# Fitting an antibody to an acidic site on an inorganic diphosphatase

A protein surface rich in carboxylates poses a chemical problem: these groups are well solvated, and a binder that covers them must repay the loss of that water. The site considered here, on an inorganic diphosphatase from Bacillota, consisted mostly of loops and mixed its acids with basic, aromatic and aliphatic side chains. All structures and outcomes were computed, with the effect of each replacement inferred from a predicted interface and never measured.

Target sequence: MKSYLGKTVDIRIDRPIGSTHPKYPGLSYPVNYGYIPNVLGGDGEELDVYLLGVNEPVTEYKGKIIGIAHREDDVEDKLVAASVDLTFTKEHIEQAIRFQEKYYKTTVEVLK

Starting antibody Fv: VH: EVQLVESGGGLIQPGGSLRLSCAASGLKISSLDLHWVRQAPGKGLEWVSVLDDDGSTNYADSVKGRFTISRNNSKNTLYLQMNSLRAEDTAIYYCARELKYRFRSWGQGTLVTVSS VL: DIQMTQSPSSVSASVGDRVTITCRASQGIKDFLAWYQQKPGKAPQLLIYAADVLKSGVPPRFSGSGSGTDFTLTITSLQPEDFASYYCQQIDDSGIATFGGGTKVEIK

The two are predicted to dock like this:
């Protein structure tokens, strides 16, 4: 996970702003949420990514990894991306992803 | 990476029953969305059934009421119980793992032949 | 259920040819469309997902396009190993999957 910090990646958005989780319809996405195609974590799933600073629904985006949401009580961490020109404080990242991360024991690591 | 190995196929008479197994390795089966997909000789792919990680199931109309998908988490194994078998159930049965609307991992299949 | 209509059912082609296969969904499926290659006696193998994303290791002569209801798989310079059957597929939010009828690509 840490090897992704500062890298620019191609993101496919499968949960755009305004969408709901297919299994948990009470979970709405206020930010674009997706994954890095063809990049598998140790759990055999593609790495999930929050896309911050893009305030309209999109289907794909080329973004820079600016943080990691470390989930203590889940099988994998989540990445946080933004446009290459944007940076976010740890607090801003925490607030932006809280809608989903509030259900986990999450700590945020930011790009220094 | 998930690896899937099917077993339990064979020759059975119409009206008989058979249980297929799909042994998973690399990940806990309870975290996977797993499907059965079949292919009759010389024909295309036909979806049969799904068991989601939350325990939800669905079946193709052609097998509904006759087939039951299930799992044993401690054995890391998916099952397909097939009852009231018919000649049209003759096929290679594949176990497949769904990841975000596609089948990323497939087993090699097990042949079921339903014939008098 | 969503029906997937795939055409053509077969193609006779030579090495180096361009082959185009189409798939139409009976209702919109966004870009949640996958393509598979199947060689005789083998399990299907994922080629393309999300309509246009090549699975890692798939040669760049394969490409996918489309969204909504109309999708295309293209092989731009057919190679001997590409003679196989191809299937499109969708899975809905209930986990119900449907496949196209398949396209057999044969050597001319």
């Amino acid at each position: 996970m840490k090897s992704y910090l500062g890298k620019t990646v191609d993101i496919r958005i499968d949960r755009p702003i305004g969408s709901t989780h297919p299994k948990y319809p009470g979970l709405s996405y206020p930010v674009n949420y997706g994954y890095i195609p063809n990049v598998l974590g140790g759990d055999g799933e593609e790495l999930d990514v929050y896309l911050l600073g893009v305030n309209e629904p999109v289907t794909e985006y080329k973004g820079k990894i600016i943080g990691i949401a470390h989930r203590e009580d889940d099988v994998e961490d989540k990445l946080v991306a933004a446009s290459v020109d944007l940076t976010f404080t740890k607090e801003h990242i925490e607030q932006a992803i809280r809608f989903q991360e509030k259900y986990y024991k999450t700590t945020v690591e930011v790009l220094k | 990476e998930v690896q899937l190995v099917e077993s339990g196929g064979g020759l059975i008479q119409p009206g008989g029953s058979l249980r297929l197994s799909c042994a998973a390795s690399g990940l806990k089966i309870s975290s996977l969305d797993l499907h059965w997909v079949r292919q009759a000789p010389g024909k295309g792919l036909e979806w049969v059934s799904v068991l989601d990680d939350d325990g939800s199931t669905n079946y193709a109309d052609s097998v509904k009421g006759r087939f039951t998908i299930s799992r044993n988490n401690s054995k890391n194994t998916l099952y397909l119980q097939m009852n009231s078998l018919r000649a049209e159930d003759t096929a290679i049965y594949y176990c497949a793992r769904e990841l975000k609307y596609r089948f990323r991992s497939w087993g090699q299949g097990t042949l079921v032949t339903v014939s008098s | 259920d969503i029906q997937m209509t795939q055409s053509p059912s077969s193609v006779s082609a030579s090495v180096g040819d361009r082959v185009t296969i189409t798939c139409r969904a009976s209702q919109g499926i966004k870009d949640f469309l996958a393509w598979y290659q199947q060689k005789p006696g083998k399990a299907p193998q994922l080629l393309i997902y999300a309509a246009d994303v090549l699975k890692s290791g798939v040669p760049p002569r394969f490409s996918g396009s489309g969204s909504g209801t109309d999708f295309t798989l293209t092989i731009t310079s057919l190679q001997p190993e590409d003679f196989a059957s191809y299937y499109c597929q969708q899975i809905d939010d209930s986990g119900i999957a449907t496949f196209g009828g398949g396209t057999k690509v044969e050597i001319k």

Numbering runs sequentially along each chain. Antibody residues are marked VH or VL, and unmarked residues belong to the target. Each step was made on, and compared with, the best design so far, called the incumbent.

## Step 1: VH arginine 104 to leucine

The predicted affinity of the VH arginine 104 to leucine variant came out far behind the incumbent's. The arginine, in CDR-H3, had packed against Leu40; with leucine, the complex could not be modelled reliably. Leucine might seem a natural partner for Leu40, but the arginine's reach, or its positive charge near an acidic loop, probably mattered more.

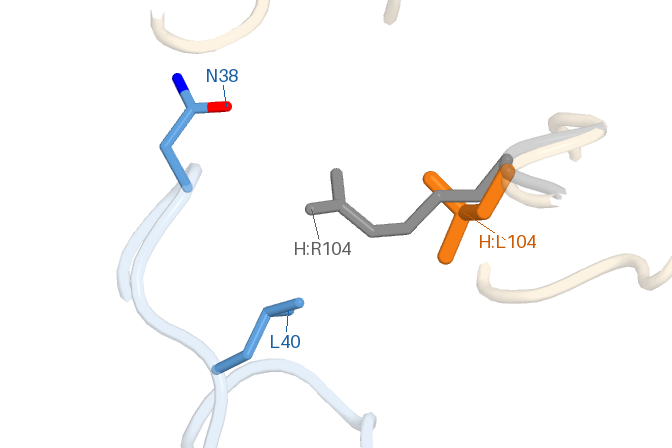
VH arginine 104 to leucine, overlaid on the earlier pose near Asn38 and Leu40, with the old side chain gray, the new one orange and target residues blue. Throughout, dashed lines are the polar contacts of just the one model drawn; the description keeps to bonds found in a majority of the models.

## Step 2: VL tyrosine 49 to leucine and VL lysine 55 to arginine

Together, VL tyrosine 49 to leucine and VL lysine 55 to arginine appeared to impair predicted binding severely, leaving no dependable arrangement of the partners. VL Tyr49, a framework residue, had packed on Tyr35, Asn38 and Glu46 and hydrogen-bonded to the last two, while VL Lys55 in CDR-L2 only grazed Asn38. Leucine lacks both ring and hydroxyl, a plausible cause, although the two replacements were not separated.

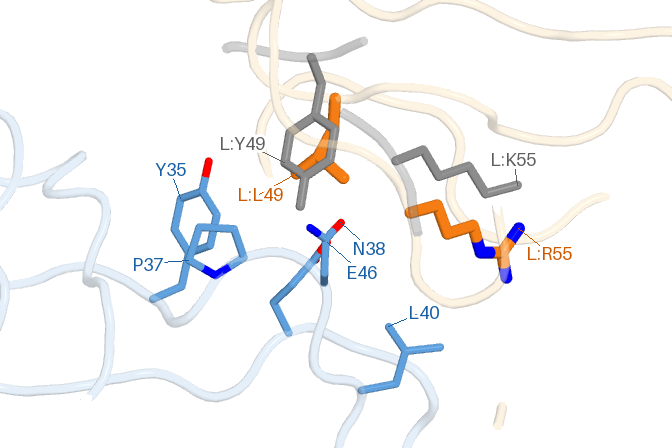
VL tyrosine 49 to leucine and VL lysine 55 to arginine, with Tyr35, Asn38 and Glu46.

## Step 3: VH tyrosine 101 to threonine

In the model, the VH tyrosine 101 to threonine variant seemed to bind more strongly, and it became the incumbent. The CDR-H3 tyrosine had merely brushed Arg15 and Pro22, and threonine made no lasting contact. Elsewhere, VH Leu27 gained packing on Gly44. Removing an underused ring may have let the antibody settle better, but the contacts gave no clear explanation.

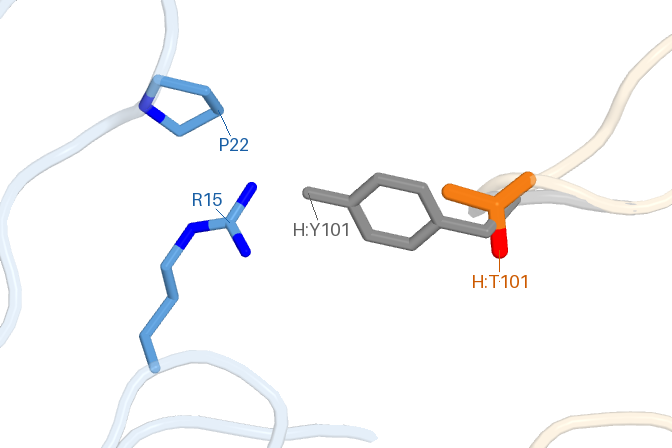
VH tyrosine 101 to threonine, with Arg15 and Pro22.

## Step 4: VH serine 31 to asparagine and VH arginine 97 to methionine

Combining VH serine 31 to asparagine with VH arginine 97 to methionine was predicted to be detrimental to binding. VH residue 31, in CDR-H1, only skimmed Glu45 in either form. VH Arg97, in CDR-H3, had formed a salt bridge with Glu45 and a hydrogen bond to the Gly44 backbone, and uncharged methionine kept neither. That loss was the likelier cause, though it was not isolated.

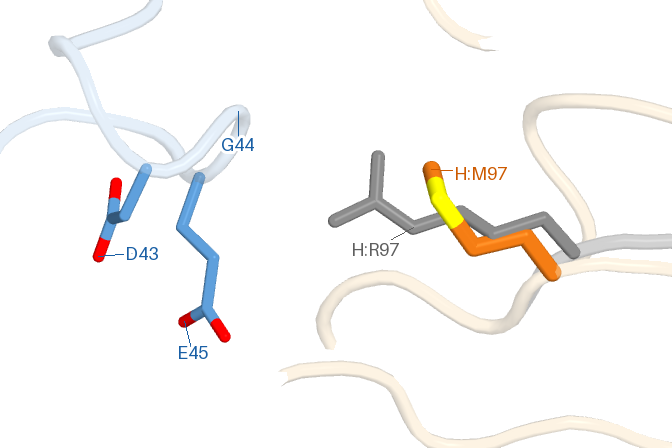
VH arginine 97 to methionine, with Asp43, Gly44 and Glu45.

## Step 5: VH lysine 100 to phenylalanine and VL aspartate 31 to asparagine

Relative to the incumbent, VH lysine 100 to phenylalanine with VL aspartate 31 to asparagine seemed to strongly disfavor the modelled complex. VH Lys100 in CDR-H3 had bridged Asp14 and Asp48 while packing on Tyr35, and VL Asp31 in CDR-L1 had paired with Arg12. Both charges were removed and no credible pose remained; either loss could have been responsible.

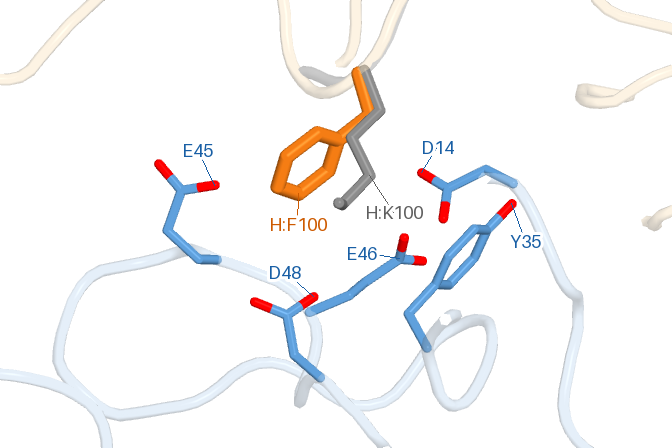
VH lysine 100 to phenylalanine, overlaid on the earlier pose beside Asp14, Tyr35 and Asp48.

## Step 6: VH leucine 27 to phenylalanine

The computed affinity of the VH leucine 27 to phenylalanine variant came out about even, and the incumbent stayed. The CDR-H1 leucine had packed on Asp43 and Gly44, whereas the ring just reached Asp43. However, VH Leu32 gained packing on Glu45, VH Arg97 bonded to the Asp43 backbone, and VH Asp33 replaced VH Asp54 as a partner of Lys23. Gains and losses apparently cancelled.

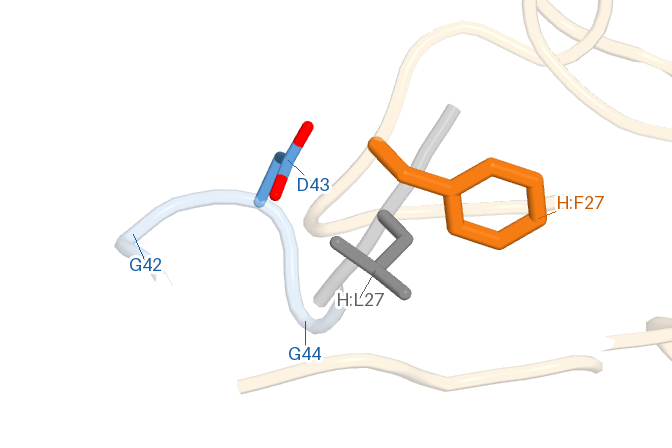
VH leucine 27 to phenylalanine, with Gly42, Asp43 and Gly44.

## Step 7: VH lysine 100 to leucine

VH lysine 100 to leucine appeared to weaken predicted binding sharply, and the pose again became uncertain. Leucine retained a hydrocarbon chain but could not form the salt bridges to Asp14 and Asp48. Made alone, this replacement showed that the model depended on the lysine, most likely because its ammonium group compensated both carboxylates.

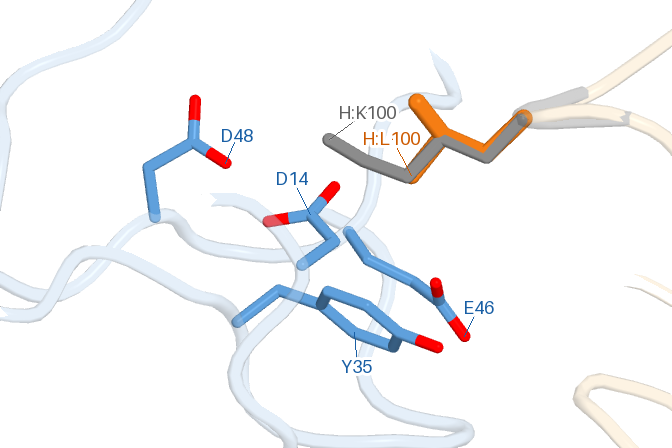
VH lysine 100 to leucine, overlaid on the earlier pose beside Asp14, Tyr35 and Asp48.

## Step 8: VL lysine 55 to glutamate

The VL lysine 55 to glutamate variant seemed, by prediction, to bind far less strongly, with no trustworthy pose. The lysine's glancing contact with Asn38 could not account for this. Reversing its charge may have repelled the acidic site at longer range or disturbed the antibody itself.

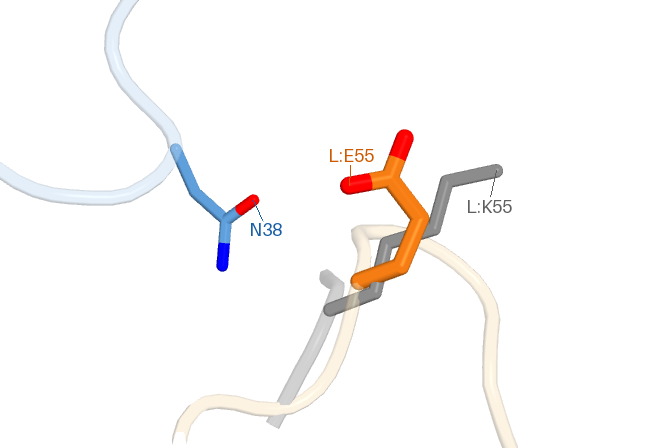
VL lysine 55 to glutamate, with Asn38.

## Step 9: VH leucine 27 to aspartate

Applied to the incumbent, VH leucine 27 to aspartate was predicted to be highly detrimental. Packing on Asp43 and Gly44 shrank to a faint touch on Asp43, and VH Asp54 lost its salt bridge with Lys23. Phenylalanine had been tolerated despite similar losses, which suggested that placing a carboxylate near Asp43 was the difficulty.

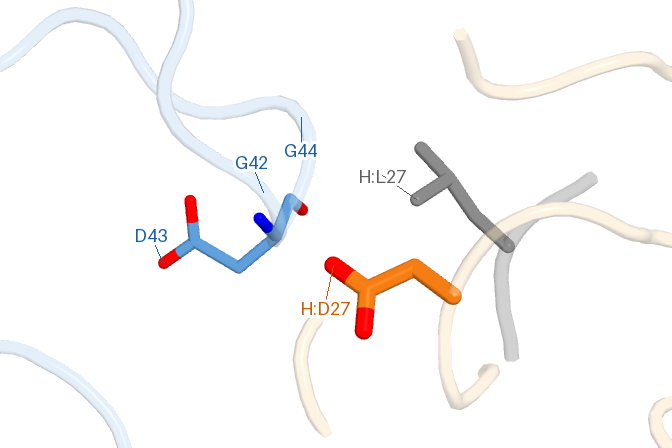
VH leucine 27 to aspartate, with Gly42, Asp43 and Gly44.

## Step 10: VH arginine 102 to glycine

Compared with the incumbent, VH arginine 102 to glycine seemed to greatly disfavor the predicted complex, which no longer had a well-defined pose. Glycine removed the salt bridge to Glu46 and may also have loosened CDR-H3, the loop presenting several other positive charges.

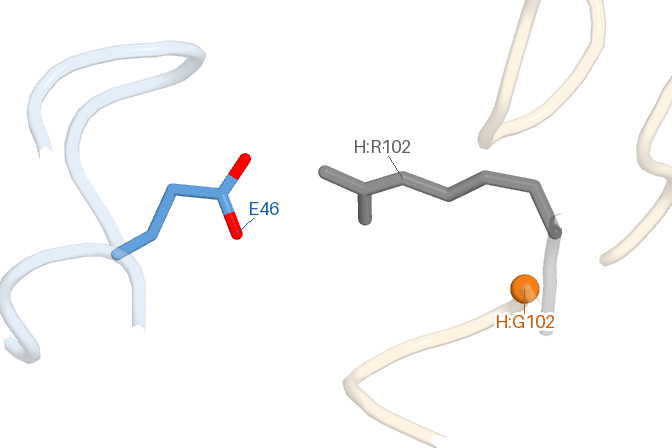
VH arginine 102 to glycine, with Glu46.

## Step 11: VH leucine 99 to proline and VL aspartate 52 to serine

The expected affinity with VH leucine 99 to proline and VL aspartate 52 to serine fell behind the incumbent's. Proline preserved the CDR-H3 packing on Glu45, but the CDR-L2 serine traded a salt bridge with Arg12 for a marginal contact, and VH Leu27 left Gly44. New bonds from VH Arg97 to the Asp43 backbone and from VH Arg104 to Glu46 did not compensate. The lost ion pair or proline's backbone constraint could each have contributed.

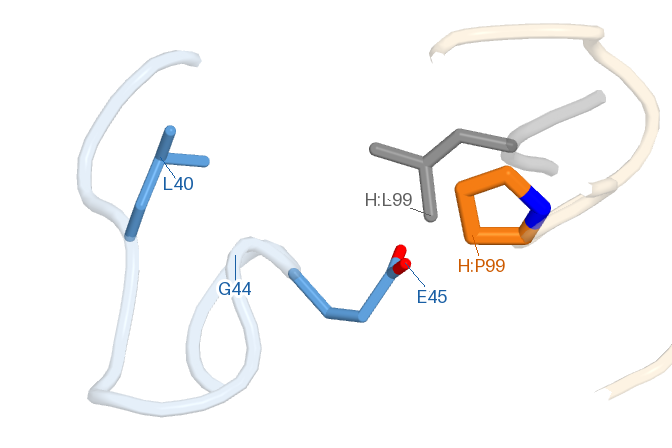
VH leucine 99 to proline, with Leu40, Gly44 and Glu45.

## Step 12: VH arginine 97 to lysine and VH leucine 99 to tryptophan

VH arginine 97 to lysine and VH leucine 99 to tryptophan appeared to improve predicted binding, and both entered the incumbent. Lysine kept the Glu45 salt bridge but not the hydrogen bond to Gly44. Where leucine had packed only on Glu45, tryptophan also covered Tyr35 and Glu46.

Nearby, VH Lys100 gained packing on Asp14 and VH Arg102 on Tyr35, and VH Asp54 hydrogen-bonded to Tyr24, while some packing on Asn38, Leu40 and Gly44 was lost. A broad indole suits an aromatic ring and the methylene groups of glutamates, but the credit belonged to the pair.

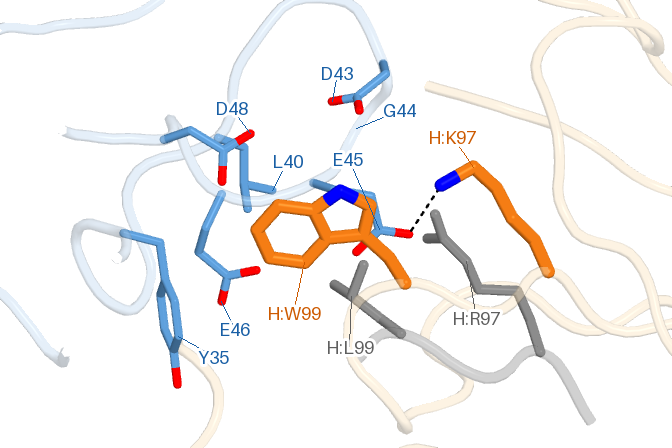
VH leucine 99 to tryptophan and VH arginine 97 to lysine, with Tyr35, Gly44, Glu45 and Glu46.

## Step 13: VH leucine 27 to phenylalanine

On this background, the VH leucine 27 to phenylalanine variant seemed to bind more strongly in the model, and it became the incumbent. Like the leucine, the ring packed on Asp43. In addition, VH Ser31 now packed on Val75, VH Leu32 packed on Glu45 and VH Lys97 bonded to the Asp43 backbone, although VH Asp54 released Tyr24. The same replacement had been neutral in step 6, so its value apparently depended on the altered CDR-H3.

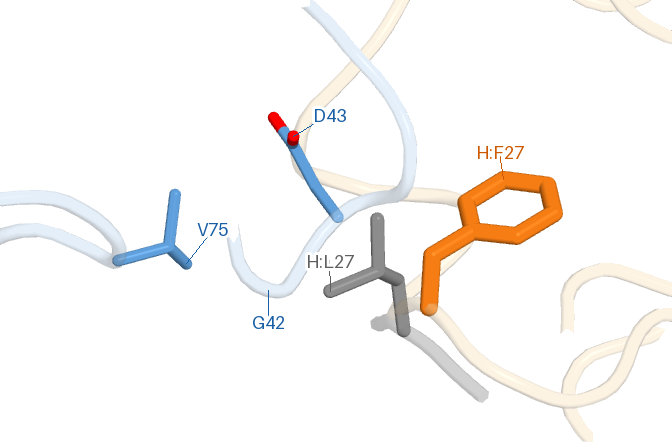
VH leucine 27 to phenylalanine, with Gly42, Asp43 and Val75.

## Step 14: VH tryptophan 99 to valine and VL lysine 55 to tyrosine

VH tryptophan 99 to valine, together with VL lysine 55 to tyrosine, was predicted to be very harmful to binding. Valine packed on Glu45 alone, giving up Tyr35 and Glu46, and the tyrosine skimmed Asn38 as lysine had. VL Tyr49 regained packing on Asn38, but packing on Asp14, Asp43 and Val75 was lost. The smaller side chain probably mattered, yet step 8 had shown that VL position 55 was sensitive too.

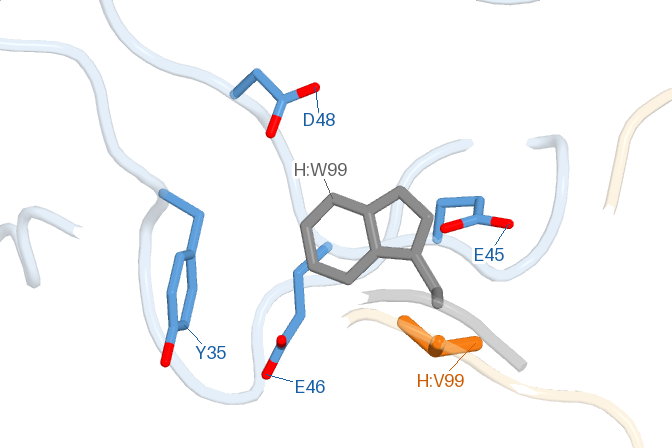
VH tryptophan 99 to valine, with Tyr35, Glu45 and Glu46.

## Step 15: VH serine 31 to arginine and VL tyrosine 49 to asparagine

Relative to the incumbent, VH serine 31 to arginine with VL tyrosine 49 to asparagine seemed to heavily disfavor the computed complex. Arginine lost the serine's packing on Val75 and found no stable partner. Asparagine offered a hydrogen bond to Tyr35 in place of the tyrosine's network with Tyr35, Asn38 and Glu46. VH packing on Asp43 and Glu45 also diminished. Either replacement may have been costly.

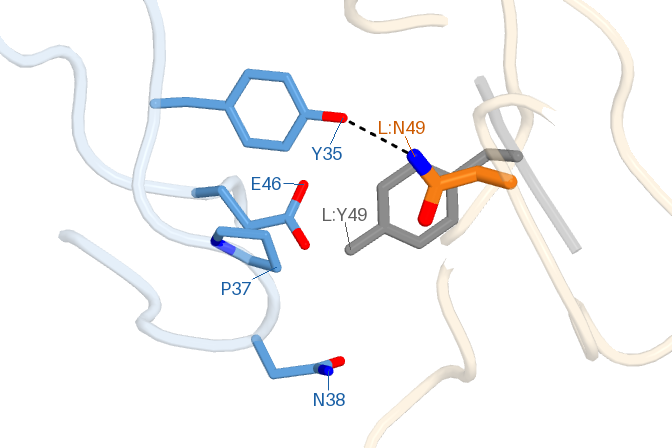
VL tyrosine 49 to asparagine, with Tyr35, Asn38 and Glu46.

## Step 16: VH lysine 97 to arginine and VL aspartate 93 to methionine

The predicted affinity with VH lysine 97 to arginine and VL aspartate 93 to methionine came out behind. Arginine kept the Glu45 salt bridge and the bond to the Asp43 backbone, and added packing on Glu45, but VH Phe27, VH Ser31 and VH Leu32 all lost their packing. In CDR-L3, methionine scarcely met Pro22, on which aspartate had rested. The bulkier arginine may have displaced CDR-H1, though its effect was not isolated.

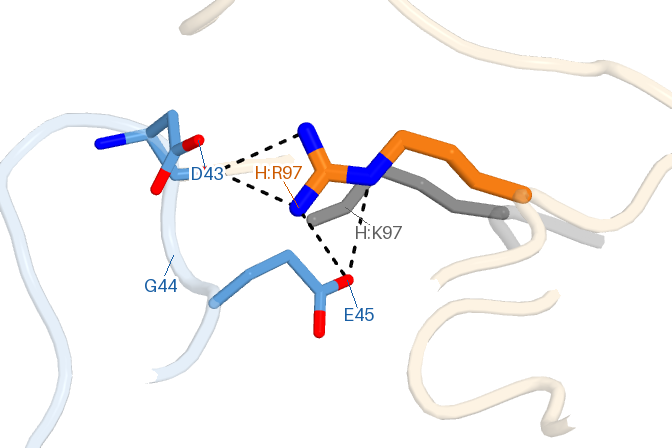
VH lysine 97 to arginine, with Asp43, Gly44 and Glu45.

## The resulting design

The best design was that of step 13, carrying VH Phe27, VH Lys97, VH Trp99 and VH Thr101. It had a confidently modelled interface and was predicted to bind far better than the starting antibody.

Final sequence: VH: EVQLVESGGGLIQPGGSLRLSCAASGFKISSLDLHWVRQAPGKGLEWVSVLDDDGSTNYADSVKGRFTISRNNSKNTLYLQMNSLRAEDTAIYYCAKEWKTRFRSWGQGTLVTVSS VL: DIQMTQSPSSVSASVGDRVTITCRASQGIKDFLAWYQQKPGKAPQLLIYAADVLKSGVPPRFSGSGSGTDFTLTITSLQPEDFASYYCQQIDDSGIATFGGGTKVEIK

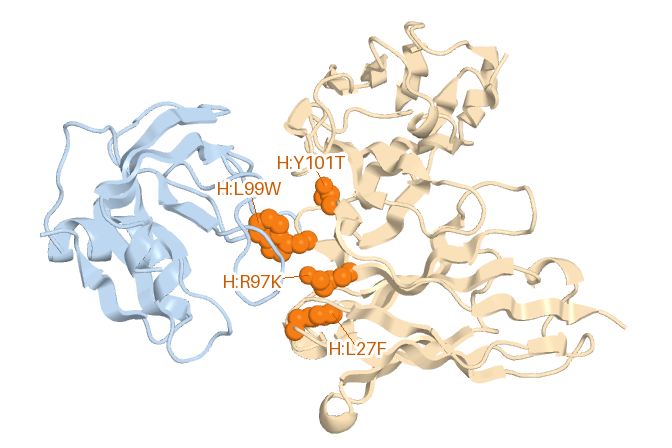
The whole final complex, with the target pale blue, the antibody pale orange and the side chains that differ from the start as orange spheres.

## What the predictions favored at this site

The predictions favored a positively charged CDR-H3 facing the target's acids: VH Lys100 for Asp14 and Asp48, VH Arg102 for Glu46, VH Lys97 for Glu45, and VH Arg104 along Leu40, Glu45 and Glu46. The target's basic residues were met by carboxylates, with VL Asp31 and VL Asp52 at Arg12 and VH Asp52, VH Asp53 and VH Asp54 at Lys23, although none was tested alone.

Aromatic side chains accompanied these charges. VH Trp99 and VL Tyr49 covered Tyr35 and Glu46, and the tyrosine joined the CDR-L2 backbone in hydrogen-bonding to Asn38; the evidence for both rings came from paired replacements. VH position 27 favored a nonpolar side chain against Asp43, with phenylalanine preferred once CDR-H3 had changed, while VH position 101 did better with a small threonine.

The clearest things to avoid, by these predictions, were removing a positive charge from CDR-H3 and introducing an acid at VH position 27 or VL position 55.